# Refining a nanobody against a Verrucomicrobiota acylphosphatase

The starting design was a nanobody that sat with all three binding loops, or CDRs, against two helices and an adjoining loop of an acylphosphatase from Verrucomicrobiota. All structures and binding effects here were computed, not measured.

Target sequence: MTAKNVLYSGRVQGVGFRYSTKRIASGFDVTGWIKNLPDGRVELLAQALEADELEAFLEDIQQSSLSSHIRQREVNAIAAQPNLRGFSILRD

Starting nanobody: QVQLVESGGGSAQPGGSLRLSCAVSGSTDEITMLGWFRQAPGKQRELVARINVFSDHMNYADSVKGRFTISRDNGWNTVYLQSNSLKPEDSAVYYCNVKFGDPELDEKEPYWGQGTQVTVSS

Backbone model:
């Protein structure tokens, strides 16, 4: 189990970023969540059994139509979170 | 239910080419990813190539980059694998794979075809 936290900067809120990311996630064996931050960034937590699956998911986001909205991303390895199911959009 | 039928396997010489096809029939509305995996005797099944239905982004294993090309028809009823510059290490049973399901419910069910043999010999 491997997990990463990713912070996206740019024109990433109000543009369907979270929805599109969730749609992309549906093709991968990933769990996690995505939410808007008060500072205008988007925060993604994603985890997968295999590191290659997690990296393929993150690359798919970067190569998708979302790429034109991303000015910067910050990728941090984190400890896997227990009891996550599916991939969710968080509001708070 | 979904049915997957692979075709196009067979024997090739090193440096040769084969085009694999996977016909996808049945309830296809919620397909999220289509792809090809392969398994050689004594080895684990491994990803070869796949396409995400939403992003149309293609993901390849490092061992096939630049030699293999995945593609699909407009309706996602057929997925193809053009396998060029074949090597003996590409010999395996190739499986078509389809995923669908709702990611919110963590019910991503992979479906597999019966496989098609690719044999590359000297």
């Amino acid at each position: 189990m491997t997990a990463k936290n990713v912070l996206y900067s740019g024109r990433v809120q109000g543009v369907g970023f979270r929805y599109s990311t969730k749609r992309i996630a549906s093709g991968f064996d990933v769990t996690g969540w995505i939410k808007n931050l008060p500072d205008g960034r988007v925060e993604l937590l994603a985890q997968a059994l295999e590191a290659d699956e997690l990296e393929a998911f993150l690359e798919d986001i970067q190569q998708s139509s979302l790429s034109s909205h991303i000015r910067q991303r910050e990728v941090n390895a984190i400890a896997a979170q227990p009891n996550l199911r599916g991939f969710s959009i968080l509001r708070d | 239910q979904v049915q997957l039928v692979e075709s196009g396997g067979g024997s090739a010489q090193p440096g040769g080419s084969l085009r694999l096809s996977c016909a996808v029939s049945g309830s296809t509305d919620e397909i999220t990813m289509l792809g090809w995996f392969r398994q050689a005797p004594g080895k684990q099944r491994e990803l070869v190539a796949r396409i995400n239905v939403f992003s149309d982004h293609m993901n390849y294993a490092d061992s096939v980059k630049g030699r293999f090309t995945i593609s699909r028809d407009n309706g996602w009823n057929t997925v193809y694998l053009q396998s060029n510059s074949l090597k003996p290490e590409d010999s395996a049973v190739y499986y078509c794979n389809v995923k669908f399901g709702d990611p919110e419910l963590d019910e991503k069910e992979p479906y597999w075809g019966q496989g098609t043999q690719v044999t590359v010999s000297s």

Numbering runs sequentially along each chain, not by an antibody scheme. In CDR1, T32 and M33 covered target S26, G27 and F28. CDR2 reached across both helices, from target R23 and I24 to E53, D60 and Q63. In CDR3, K99 and E104 formed salt bridges with target D29 and K22, while P103 and K108 hydrogen-bonded to the target's backbone. All mutations below were in the binder.

## 1. Positions 54, 99 and 104

The first variant combined F to K at position 54, K to N at position 99 and E to Q at position 104. F54 had rested on target R23, and the other two had formed the CDR3 salt bridges. The combination was predicted to be severely damaging. No reliable pose emerged; losing an aromatic ring and both charge pairs may have been too much.

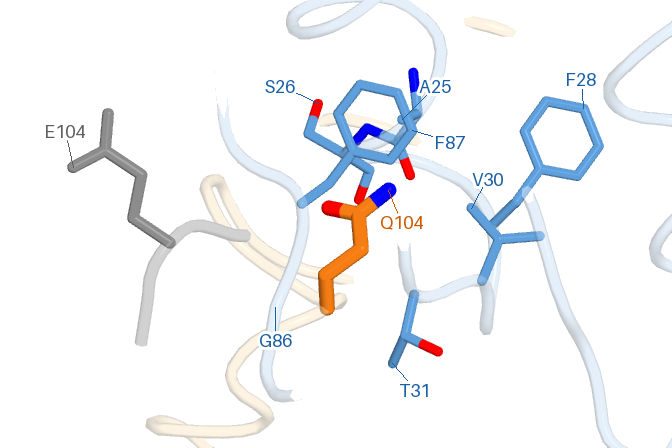
E to Q at position 104, overlaid on the earlier pose near target S26 and F87, with the old side chain gray, the new orange and target residues blue. These views use one predicted model apiece and draw its polar contacts as dashes; only those that persist from model to model count as bonds in the text.

## 2. Positions 32, 99 and 101

Next came T to A at position 32, K to R at position 99 and G to I at position 101. T32 had hydrogen-bonded to the backbone of target S26, K99 had paired with D29, and G101 had no stable partner. This variant was far inferior by the score. A32 and R99 stayed in contact without those polar bonds, I101 grazed the target, and binder E104 lost its salt bridge. Replacing glycine may have distorted CDR3, though its effect was not isolated.

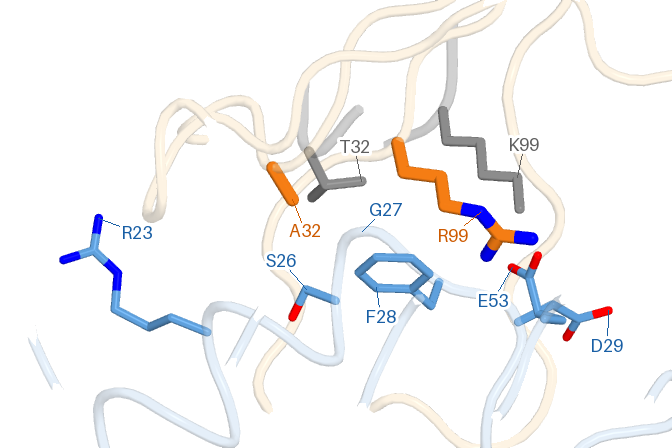
K to R at position 99 and T to A at position 32, near target S26, G27 and D29.

## 3. Position 104

E to D at position 104 shortened the acid paired with target K22. The mutation was predicted to be tolerated, but was not kept. D104 only brushed target Y19 and K22, suggesting that the salt bridge was dispensable or offset by new contacts elsewhere.

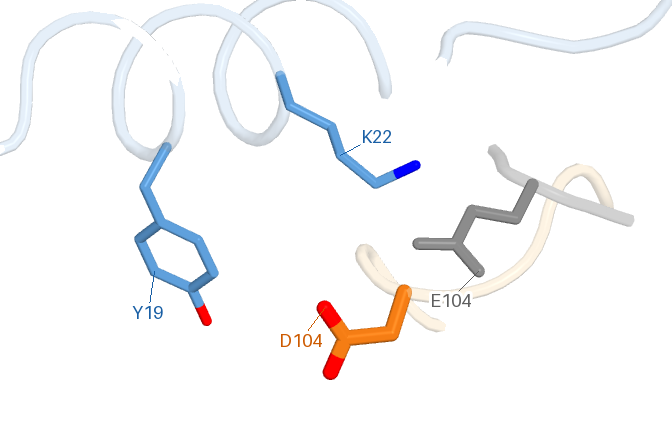
E to D at position 104 near target Y19 and K22, with the old binder overlaid on the new pose.

## 4. Positions 58, 106 and 110

This variant carried M to S at position 58, D to G at position 106 and P to S at position 110. Only D106 had reached the target, skimming T31, R85 and G86. The set was expected to enhance affinity and became the best design so far. G106 grazed target G86, and binder N52 settled against I24, but these small shifts did not clearly explain the gain.

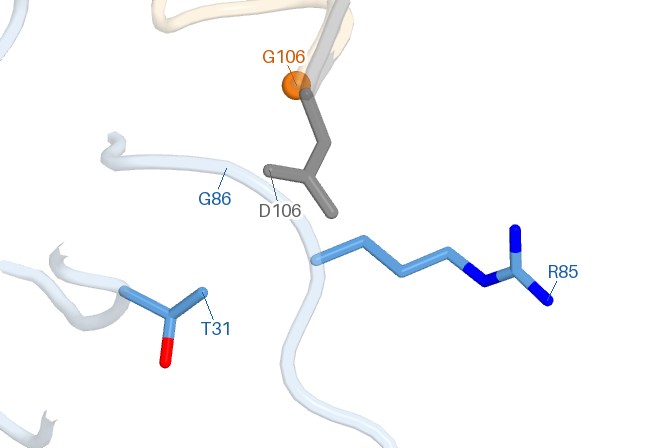
D to G at position 106, near target T31, R85 and G86.

## 5. Positions 52, 57 and 103

N to G at position 52 was joined by H to K at position 57 and P to L at position 103. N52 and P103 had bonded to the backbone of target I24 and F87, respectively, while H57 lay against D60 and Q63. Together they were expected to hurt badly. The complex could not be placed reliably, leaving the cause unresolved.

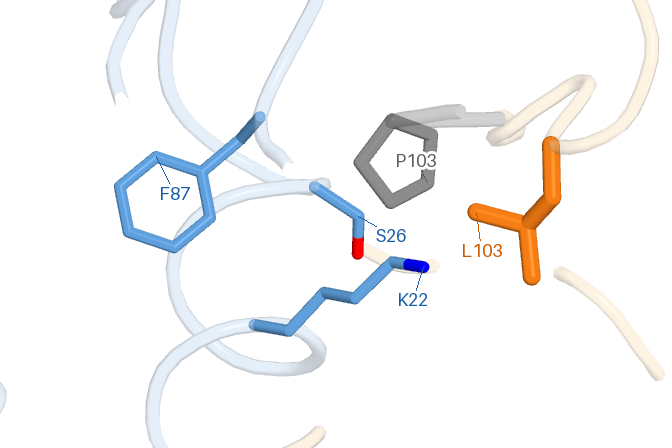
P to L at position 103, overlaid on the earlier pose near target K22, S26 and F87.

## 6. Position 57

H to D at position 57 replaced the ring lying against target D60 and Q63. This alone was predicted to be highly damaging. There was no trustworthy pose to inspect, but repulsion between the new carboxylate and target D60 was a plausible cause.

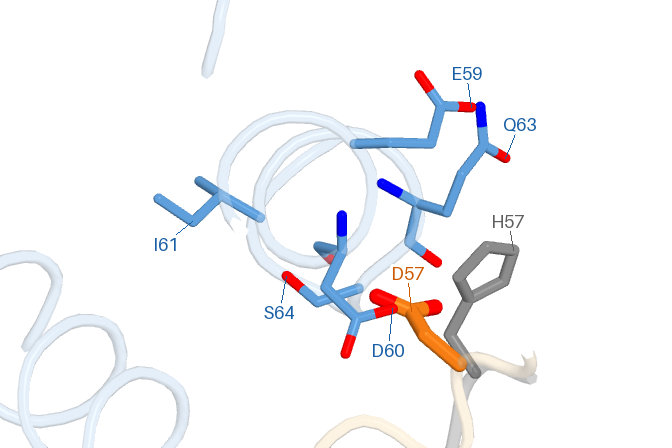
H to D at position 57, overlaid on the earlier pose near target E59, D60 and Q63.

## 7. Position 99

K to R at position 99 was now tried alone, where lysine had touched target G27 and paired with D29. Predicted affinity was essentially unchanged, and lysine stayed. Arginine preserved both contacts and added a hydrogen bond to the G27 backbone. Either positive side chain apparently served, so this mutation by itself was unlikely to explain variant 2.

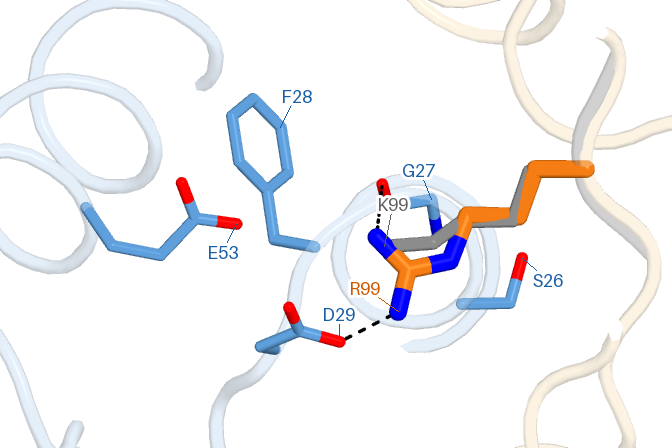
K to R at position 99, near target G27 and D29.

## 8. Position 33

M to N at position 33 altered the side chain covering target G27 and F28. It was expected to reduce affinity sharply. N33 hydrogen-bonded to the G27 backbone but no longer reached F28. The new bond probably could not replace the fit of a long, nonpolar side chain against an aromatic residue.

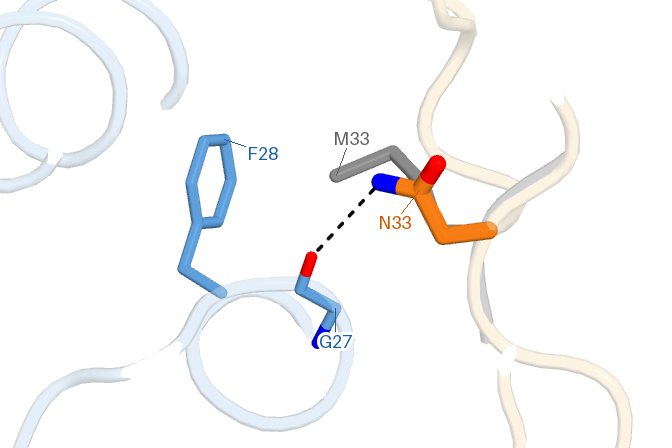
M to N at position 33, near target G27 and F28.

## 9. Positions 50, 55 and 59

CDR2 received R to S at position 50, S to A at position 55 and N to H at position 59. R50 had engaged target F28 and E53, S55 had hydrogen-bonded to D60, and N59 had skimmed F28 and A56. The result was inferior by the score. S50 lost contact and A55 lacked the hydrogen bond, losses that seemingly outweighed new bonds from binder H57 and H59 to target D60.

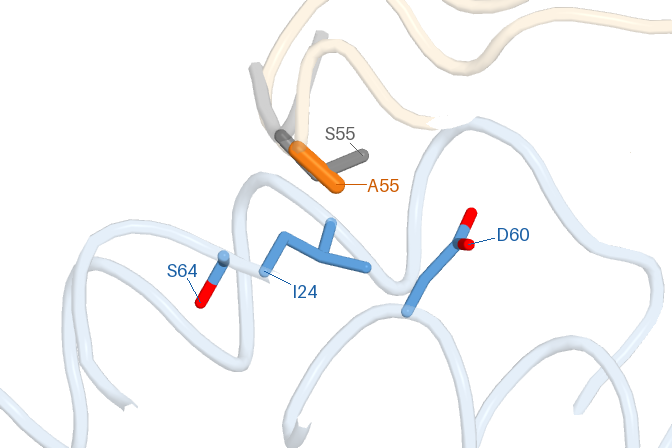
S to A at position 55, near target I24, D60 and S64.

## 10. Position 32

T to L at position 32 replaced a residue that had touched target S26 and bonded to its backbone. The mutation was predicted to be advantageous and was carried forward. Leucine still lay against S26, while binder K99, E104 and K108 gained hydrogen bonds and P103 lost its contacts. The larger nonpolar side chain may have helped by reseating the neighboring CDR3.

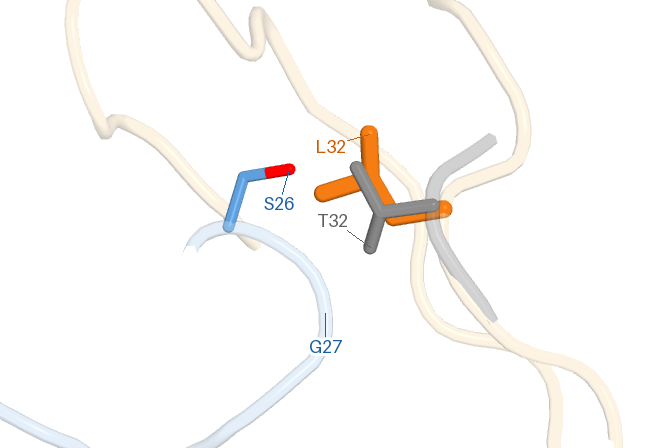
T to L at position 32, near target S26 and G27.

## 11. Positions 54, 104 and 108

The mutations were F to G at position 54, E to I at position 104 and K to Q at position 108. F54 had covered target R23 and I24, E104 had bonded to K22, and K108 to the S26 and F28 backbone. The variant was expected to hurt greatly. I104 added contact with target Y19, but G54 hardly reached I24 and Q108 kept only the F28 bond. Losing the ring plausibly contributed.

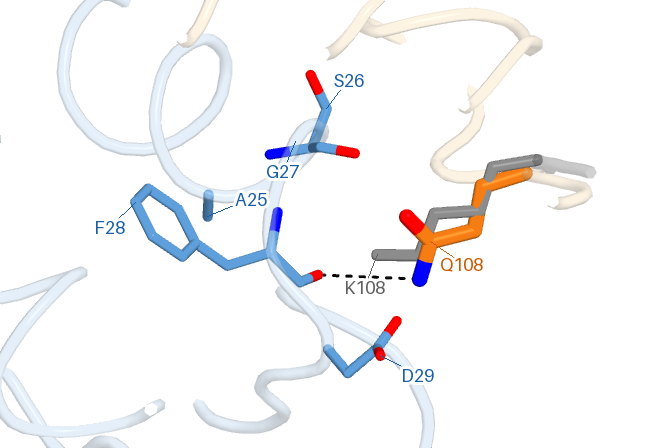
K to Q at position 108, near target S26 and F28.

## 12. Position 108

K to Y at position 108 exchanged the amine bonded to the backbone of target S26 and F28 for an aromatic group. This was expected to reduce affinity. Tyrosine leaned on S26 but made neither bond, suggesting that a flexible donor better suited these backbone carbonyls.

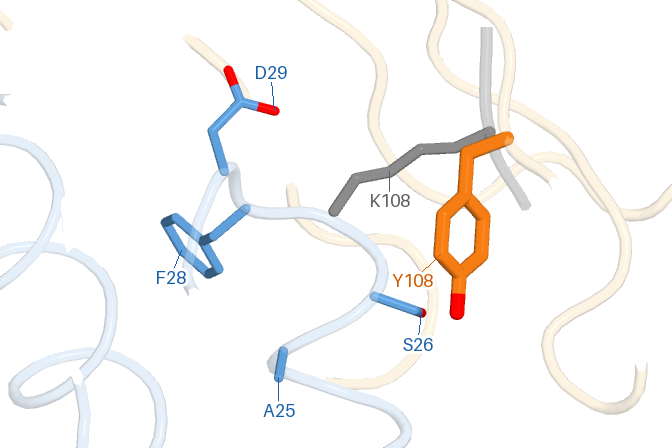
K to Y at position 108, near target S26 and F28.

## 13. Position 55

S to G at position 55 changed a residue nestled against target I24 and S64 and hydrogen-bonded to D60. By the score, it was far inferior to the best design so far. Glycine made no lasting contact, and binder M33 slipped off target F28. The small serine probably helped seat the wider interface.

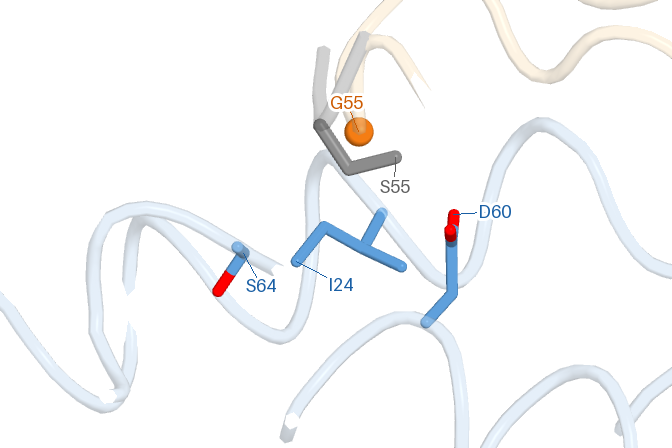
S to G at position 55, near target I24, D60 and S64.

## 14. Positions 32, 33 and 57

L to A at position 32 accompanied M to V at position 33 and H to R at position 57. L32 had touched target S26, M33 had covered G27 and F28, and H57 had met D60 and Q63. The set was predicted to be very damaging. A32 and R57 kept those partners, but V33 missed F28. That echoed variant 8, although the other mutations could have contributed.

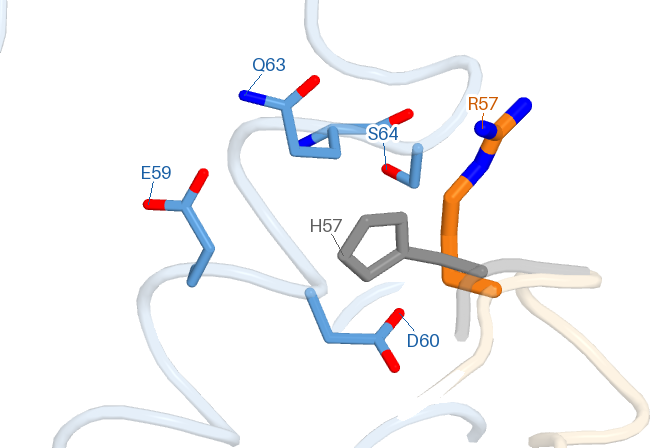
H to R at position 57, near target D60 and Q63.

## 15. Positions 32, 33 and 54

This variant made L to I at position 32, M to D at position 33 and F to L at position 54. Between them, the old residues had covered target R23, I24 and S26 through F28. Affinity was expected to fall steeply. No dependable pose resulted; a charge beside target F28 was one possible cause.

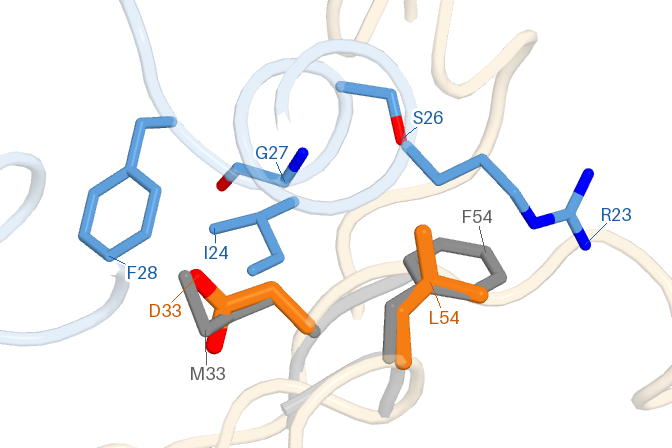
F to L at position 54 and M to D at position 33, overlaid on the earlier pose near target R23, I24 and F28.

## 16. Position 50

R to K at position 50 swapped the base that lay on target F28 and paired with E53. The mutation was expected to hurt. Lysine kept both interactions, but binder M33 lost F28, and S55 and K99 also shed contacts. Arginine's broad, flat end may have supported the surrounding fit in a way that charge alone could not.

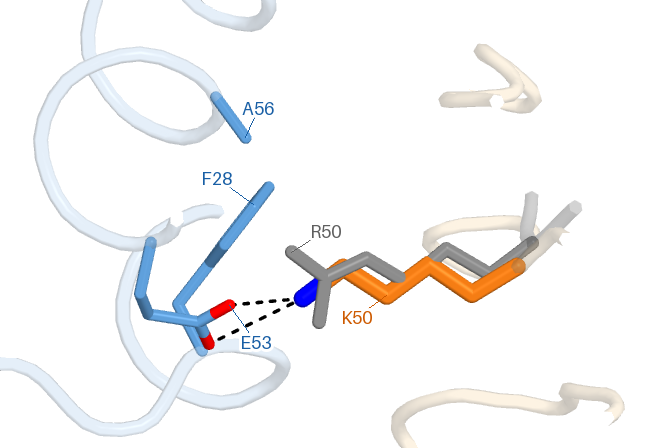
R to K at position 50, near target F28, E53 and A56.

## 17. Position 57

H to V at position 57 put a small branched residue where the ring had met target D60 and Q63. It was superior by the score and became the best design so far. Valine retained both partners and added S64, while binder N52 bonded to D60 and F54 reached S20. A compact, neutral side chain may have let CDR2 settle more snugly.

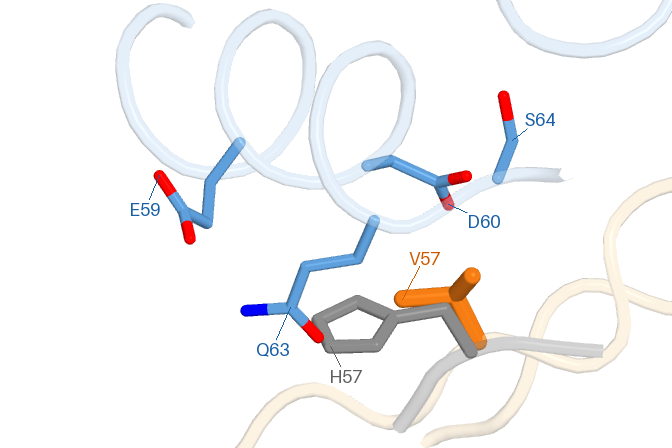
H to V at position 57, near target D60, Q63 and S64.

## 18. Positions 32, 52 and 57

L to I at position 32 came with N to R at position 52 and V to I at position 57. L32 had touched target S26, N52 had bonded to I24 and D60, and V57 had met D60, Q63 and S64. The combination was predicted to be strongly damaging and gave no credible pose. Arginine may have crowded the asparagine's site, but it was not tested alone.

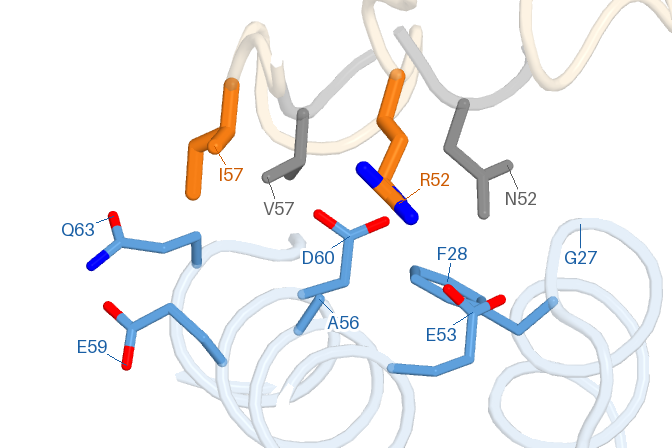
N to R at position 52 and V to I at position 57, near target F28, D60 and Q63.

## The best design and what this target wants

Variant 17 was the best overall, far superior to the start by the score, with a confidently predicted interface. It carried T to L at position 32, H to V at position 57, M to S at position 58, D to G at position 106 and P to S at position 110.

Final nanobody: QVQLVESGGGSAQPGGSLRLSCAVSGSTDEILMLGWFRQAPGKQRELVARINVFSDVSNYADSVKGRFTISRDNGWNTVYLQSNSLKPEDSAVYYCNVKFGDPELGEKESYWGQGTQVTVSS

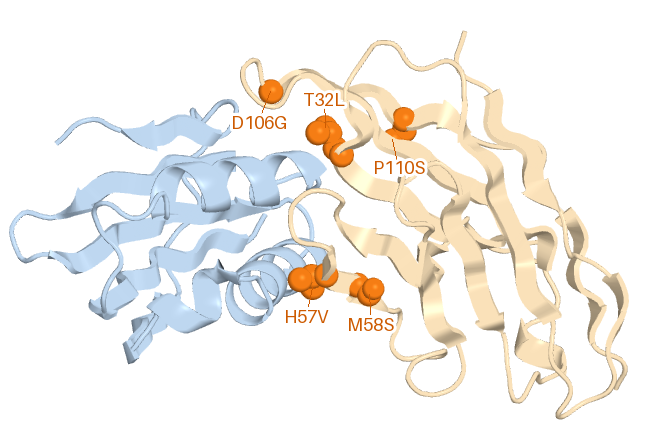
The final complex, with the target pale blue, the binder pale orange and side chains that differ from the start as orange spheres.

Around target S26 to D29, the predictions favored nonpolar packing flanked by positive side chains. On the binder, that meant leucine at 32, methionine at 33 reaching target F28, arginine at 50 spanning F28 and E53, lysine or arginine at 99 for D29, and lysine at 108 for the backbone.

Against the helices, they favored serine at binder position 55 bonding to target D60, with compact, neutral valine at 57. Binder N52 and the aromatic F54 also looked worth keeping, though neither was mutated alone, whereas the E104 salt bridge appeared optional.

The predictions argued against an acid at 57, glycine at 55, a short polar residue at 33, tyrosine at 108 and even the conservative change to lysine at 50.